# Tuning a minibinder against a helical face of acyl-CoA dehydrogenase

How can a small protein cover a surface that mixes positive charges, small alanines and bulky aromatic rings? Charged groups need partners or water, while nonpolar patches favor close-fitting cover. A helical site on an acyl-CoA dehydrogenase from Rhodospirillales poses this problem to a 72-residue minibinder.

Target sequence: MVGRSAVIRRQLTLAINAALGDETRYAAKLQAGGDFGAAKLAWAAIAEIRLALGSCASHDDDVYALHLGESLMDKRRDYLDLWDDPDGIGTSSFSRILDLVDSVT

Starting binder: SEKEKEIVEKIEKLIKEKYGDEVVDFEAEVLYDEDEDKFYPAAPPIPGLDFDDPKGQEVFKEIQKIVDEYNN

Co-folded model of the target and the binder:
């Protein structure tokens, strides 16, 4: 038996996984083009987003999106503390995923 | 897929030749972009293999050459 919160979480997870697939291909294309500085930023952001997703796996469905949003913002802060990202290469990945989370909260 | 397995094997062989004793459990990943019909090497975080290091950059370029053989 699947409740409304579980359906929302499932749909959010599918959307996030699709968006991460796009971001991962973008990072791989930067790398393939030899833009190693940009590729490094893109991959670092993706890694932090995946850590946020993993840290929220055990939450109840009705609070999942709220906690995920909080974890993503914490990981974005960690990312910006470590990296100089004036062109927003990794920051745009965070924004894309956060927009998805905000759409259901 | 069979092509992805071949690419991964060649990448892992290259990494073993270049870093053998320094990189123990490297597992290469390859992405397939259906829209372009192209393979791309994923950038794994290899401890000590850095995008900022010219040695690391050269290795990533060699990895790309392996992948490009399958993207004709």
């Amino acid at each position: 038996m699947v409740g409304r919160s579980a359906v929302i979480r499932r749909q959010l997870t599918l959307a996030i996984n699709a968006a991460l697939g796009d971001e991962t291909r973008y990072a791989a294309k930067l790398q393939a083009g030899g833009d190693f500085g940009a590729a490094k930023l893109a991959w670092a952001a993706i890694a932090e987003i995946r850590l946020a997703l993993g840290s929220c796996a055990s939450h109840d469905d009705d609070v999942y999106a709220l906690h995920l949003g909080e974890s993503l913002m914490d990981k974005r802060r960690d990312y910006l503390d470590l990296w100089d990202d004036p062109d927003g290469i990794g920051t745009s990945s965070f924004s894309r995923i956060l927009d998805l989370v905000d759409s259901v909260t | 897929s069979e092509k992805e397995k071949e690419i991964v094997e060649k990448i892992e062989k290259l990494i073993k030749e270049k870093y053998g004793d320094e990189v123990v459990d490297f597992e290469a990943e390859v992405l397939y972009d259906e829209d372009e019909d192209k393979f791309y090497p994923a950038a794994p975080p290899i401890p000590g293999l850095d995008f900022d290091d010219p040695k690391g950059q050269e290795v990533f370029k060699e990895i790309q050459k392996i992948v490009d053989e399958y993207n004709n």

All structures and binding outcomes here come from computational prediction, and none from measurement. Each step makes substitutions in the parent, the best design up to that point.

## Step 1: Y40E, K61M

The binder's Y40, on its second strand, rests on target A28, K29 and A32, while its helical K61 touches target F36. What follows from Y40E with K61M?

Predicted affinity decreases, and no reliable binding pose emerges. Glutamate may be a poor cover for the alanines, though K61M could also contribute.

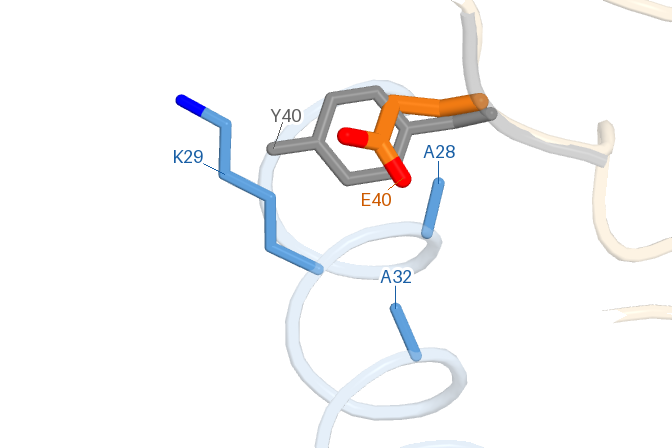
Binder Y40E beside target A28, K29 and A32, with the old side chain gray, the new one orange and target residues blue. Dashes in these pictures mark polar contacts in a single prediction; the text follows the consensus of the predictions, so the two can differ.

## Step 2: E36K, D52P

Binder loop residues E36 and D52 form salt bridges with target K29 and K40, respectively. How do E36K and D52P fare?

The pair is predicted to be harmful, leaving the binder's placement uncertain. Both acids are gone, and the new lysine may repel target K29.

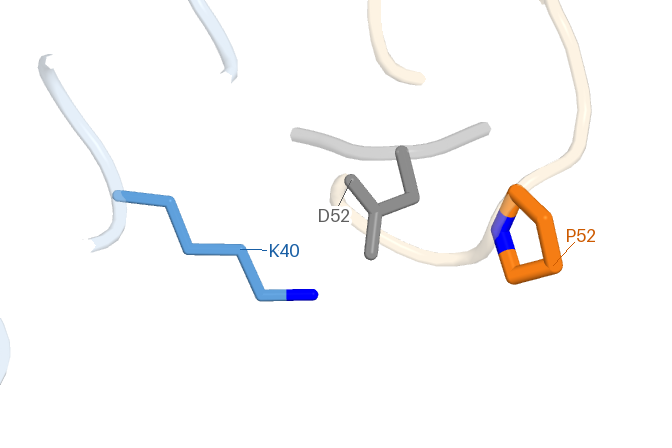
Binder D52P near target K40.

## Step 3: Y40E, D52E

Binder Y40 covers the target's alanines, and binder D52 pairs with target K40. What if both become glutamate?

Predicted affinity is lower, with no dependable pose. D52E preserves its charge, so suspicion falls on Y40E, although neither is tested alone.

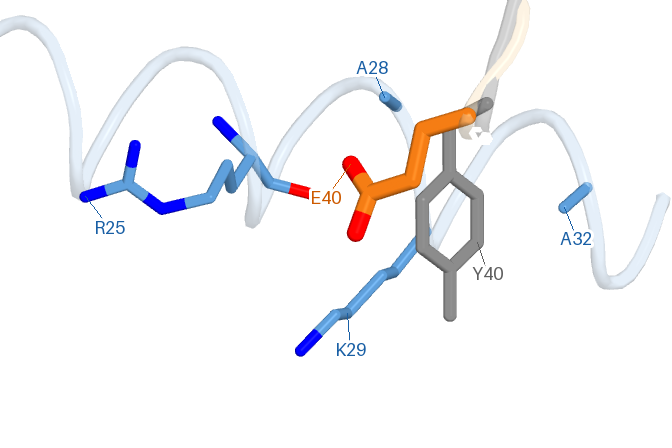
Binder Y40E with target R25, A28, K29 and A32.

## Step 4: A43T

The binder's loop residue A43 only grazes target Q31 and W43. What does threonine do here?

The substitution is predicted to be harmless, leaving affinity about level, and the parent stays. Binder T43 makes a backbone hydrogen bond to target Q31, and binder P44 and F60 gain packing. Binder D33, Y40 and F51 lose some, which may cancel the gains.

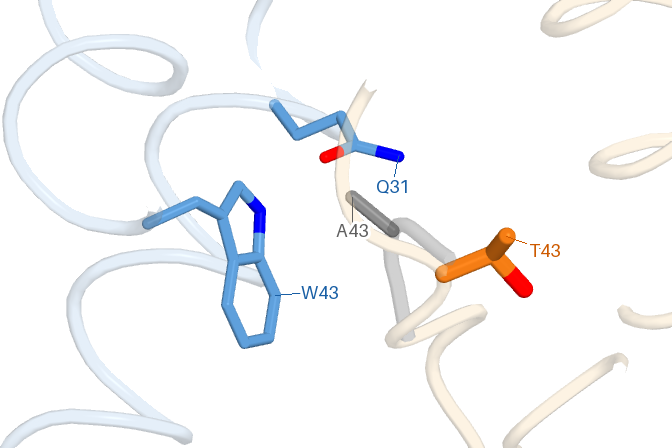
Binder A43T beside target Q31 and W43.

## Step 5: E36D, Q64D

Binder E36 pairs with target K29, and binder Q64, in the second helix, lies against target A32. How does aspartate at both positions compare?

Predicted affinity decreases, and the complex cannot be modelled with confidence. Q64D may bring charge too near a nonpolar patch, while E36D only shortens an existing acid.

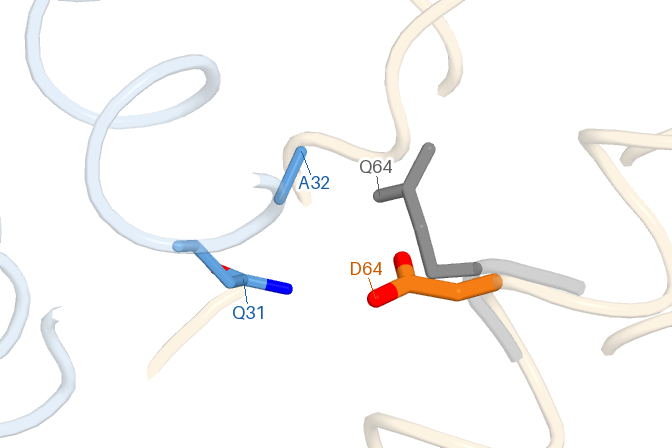
Binder Q64D near target Q31 and A32.

## Step 6: Y40H, F51H

Binder Y40 covers target A28, K29 and A32, and the binder's loop residue F51 nestles among target Q31, F36, K40 and W43. What happens with histidine at both?

The change is predicted to be harmful and yields no trustworthy pose. Histidine's smaller, more polar ring probably covers one or both patches poorly.

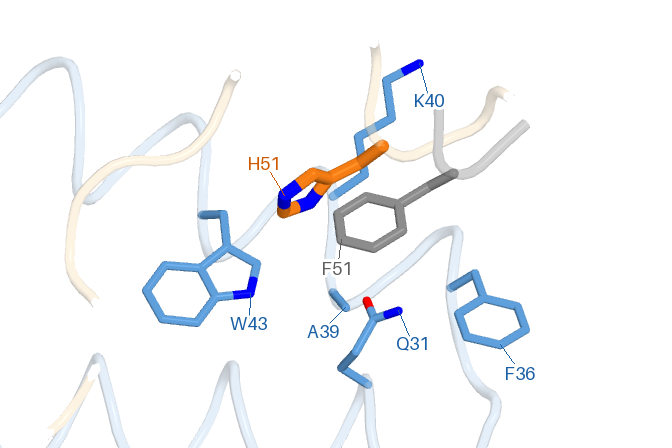
Binder F51H among target Q31, F36, A39, K40 and W43.

## Step 7: D33N, D52Y, F60Y

On the binder's first strand, D33 touches target R25 and pairs with K29. Binder D52 pairs with target K40, and binder F60, in the second helix, meets target F36. What do D33N, D52Y and F60Y bring?

Predicted affinity is lower, and the pose is unresolved. Removing acids that face lysines is a plausible cause, but F60's added hydroxyl cannot be excluded.

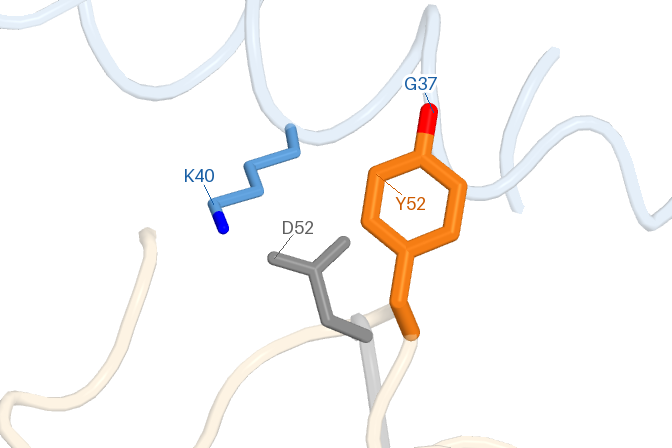
Binder D52Y near target G37 and K40.

## Step 8: Y40I

Binder Y40 still spans target A28, K29 and A32. What is the effect of isoleucine alone?

Predicted affinity increases, making this variant the parent. Binder I40 sits on target A28. Elsewhere, binder D35 replaces E36 as a partner of target K29, binder A43 makes a backbone hydrogen bond to target Q31, and binder P44 meets target W43. Binder D33 and F51 lose some packing. A compact hydrophobic side chain may let this version of the interface settle better.

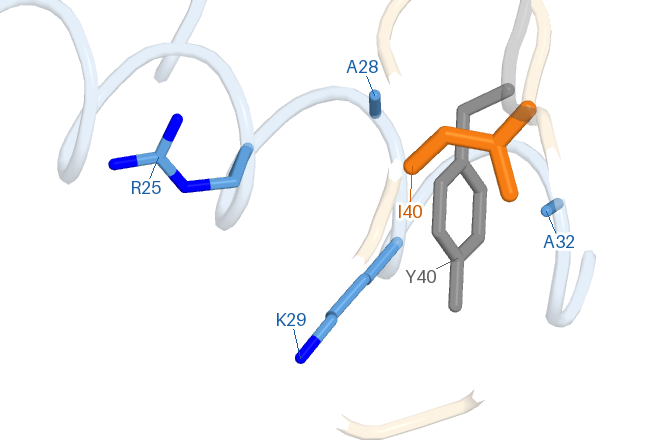
Binder Y40I with target R25, A28, K29 and A32.

## Step 9: A43R, F51D

Binder A43 now bonds to target Q31 through the backbone, while binder F51 lies against target Q31 and F36. Where do A43R and F51D lead?

Predicted affinity decreases sharply, with no convincing pose. Arginine may crowd the backbone contact, and aspartate cannot replace a ring's nonpolar surface.

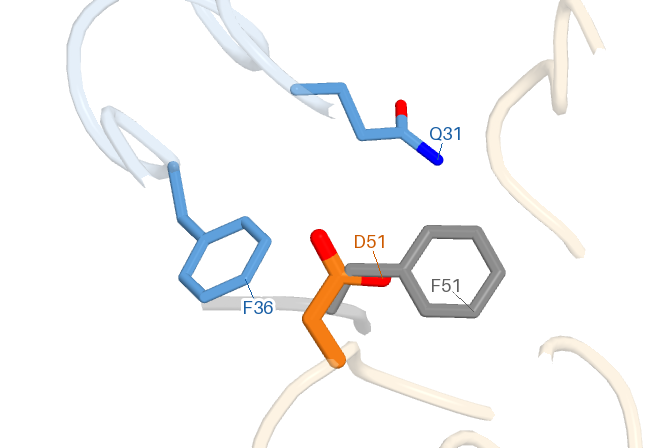
Binder F51D beside target Q31 and F36.

## Step 10: D33N, D35Q

Binder D33 and the nearby loop residue D35 both pair with target K29. What happens when they become the amides asparagine and glutamine?

The pair is predicted to be very harmful, and the binder has no well-defined placement. Amides can form hydrogen bonds but not salt bridges, suggesting that target K29 needs negative charge nearby.

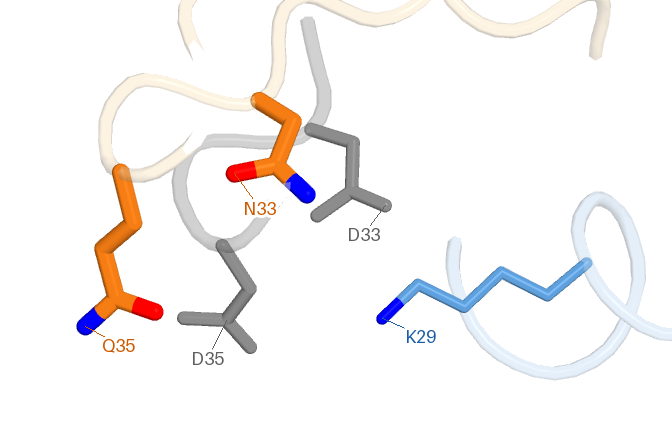
Binder D33N and D35Q around target K29.

## Step 11: E36D, A43S

Binder E36 has no consistent target contact in this parent, and binder A43 bonds to target Q31. How do E36D and A43S compare?

Predicted affinity is higher, and both substitutions carry forward. Binder D36 pairs with target K29, and binder S43 keeps the backbone bond. Binder D52 also pairs with target K40, while binder A42 leaves target W43. Better charge pairing may explain the gain. E36D also appears in step 5, so its partner substitution or the parent evidently matters.

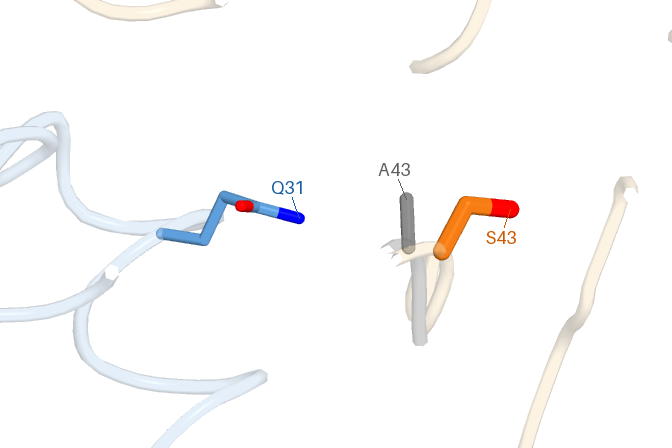
Binder A43S beside target Q31.

## Step 12: E27K, I40Y, F51Y

The binder's loop residue E27 makes no lasting target contact. Binder I40 touches target A28 and K29, and binder F51 touches target Q31 and F36. What comes of E27K, I40Y and F51Y?

Together they are predicted to be helpful and enter the parent. Binder Y40 covers target K29 and A32, binder Y51 keeps the same neighbors, and binder K27 makes no lasting contact either. The contacts do not reveal the source of the gain, so tyrosine's return does not show that it beats isoleucine.

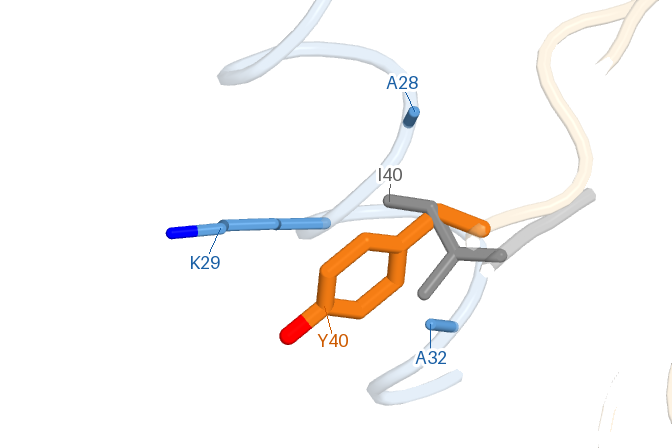
Binder I40Y with target A28, K29 and A32.

## Step 13: L31I, P41L

Binder L31, on the first strand, packs against target T24 and R25. Binder P41, on the second, skims target A28 and Q31. How do L31I and P41L fare?

Predicted affinity increases, and this becomes the parent. Binder I31 retains only target R25, binder L41 remains marginal, and binder D52 loses its salt bridge. These contacts do not explain the improvement, though replacing proline might regularize the strand.

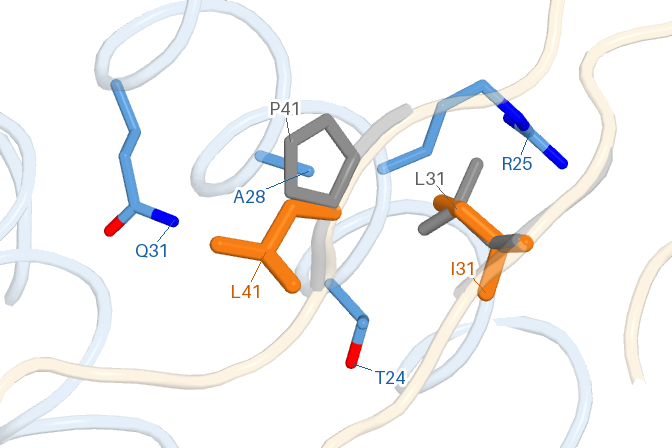
Binder L31I and P41L near target T24, R25, A28 and Q31.

## Step 14: L41F, S43A

Binder L41 brushes target A28 and Q31, and binder S43 makes the backbone bond to Q31. What do L41F and S43A change?

Predicted affinity is lower. Binder F41 gains no real packing, and the backbone bond persists. Binder D52 regains its salt bridge, while binder D33 slips off target R25. These mixed shifts leave the cause unclear.

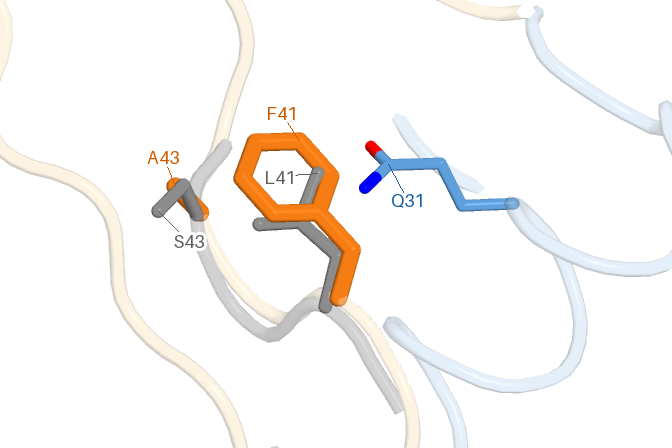
Binder S43A and L41F near target Q31.

## Step 15: Y40K, P44R

Binder Y40 lies on target K29 and A32, and the binder's loop residue P44 rests on target W43. What follows from Y40K and P44R?

Predicted affinity decreases greatly, and no credible pose remains. Both substitutions put positive charge at packing positions facing an already basic surface, which probably invites repulsion.

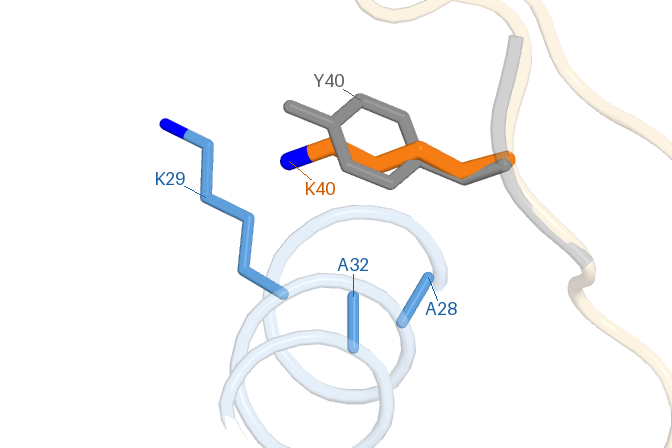
Binder Y40K with target A28, K29 and A32.

## Step 16: D33G, L41V, D50E

Binder D33 touches target R25 and pairs with K29, binder L41 grazes target A28 and Q31, and the binder's loop residue D50 pairs with target K40. What results from D33G, L41V and D50E?

The combination is predicted to be strongly harmful. Binder G33 hardly reaches the target, V41 stays marginal, and E50 holds no contact. Binder S43 and P44 also lose their partners. Binder D35 pairs with target K29, but that apparently cannot offset the lost salt bridges and packing.

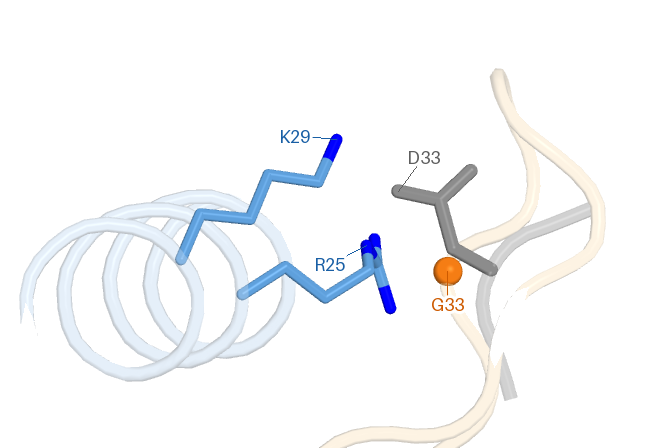
Binder D33G near target R25 and K29.

## What this target wants from a binder

The best design comes from step 13, with a confidently modelled interface and far higher predicted affinity than the start. It carries E27K, L31I, E36D, P41L, A43S and F51Y.

Final binder: SEKEKEIVEKIEKLIKEKYGDEVVDFKAEVIYDEDDDKFYLASPPIPGLDYDDPKGQEVFKEIQKIVDEYNN

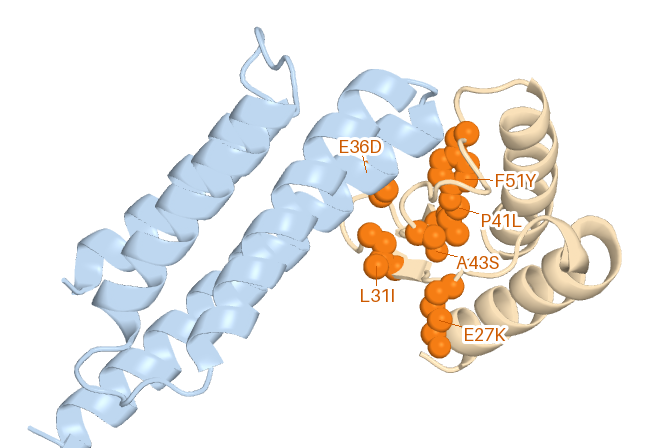
The final complex, with the target pale blue, the binder pale orange and side chains that differ from the start as orange spheres.

The predictions favor acids facing the target's lysines: binder D33 and D36 at target K29, and binder D50 at target K40. They also favor hydrophobic or aromatic cover, with tyrosine or isoleucine at binder position 40 over the target's alanine patch and phenylalanine or tyrosine at binder position 51 against target Q31 and F36. Binder F60 and D52 also lie against target F36, binder P44 against target W43, and binder I31 against target R25. A small residue at binder position 43 accommodates the backbone bond to target Q31.

The predictions disfavor removing the acid at binder position 33, placing charge or histidine at 40 or 51, and introducing arginine at 43 or 44. Because those substitutions all come in combinations, their individual costs remain inferences.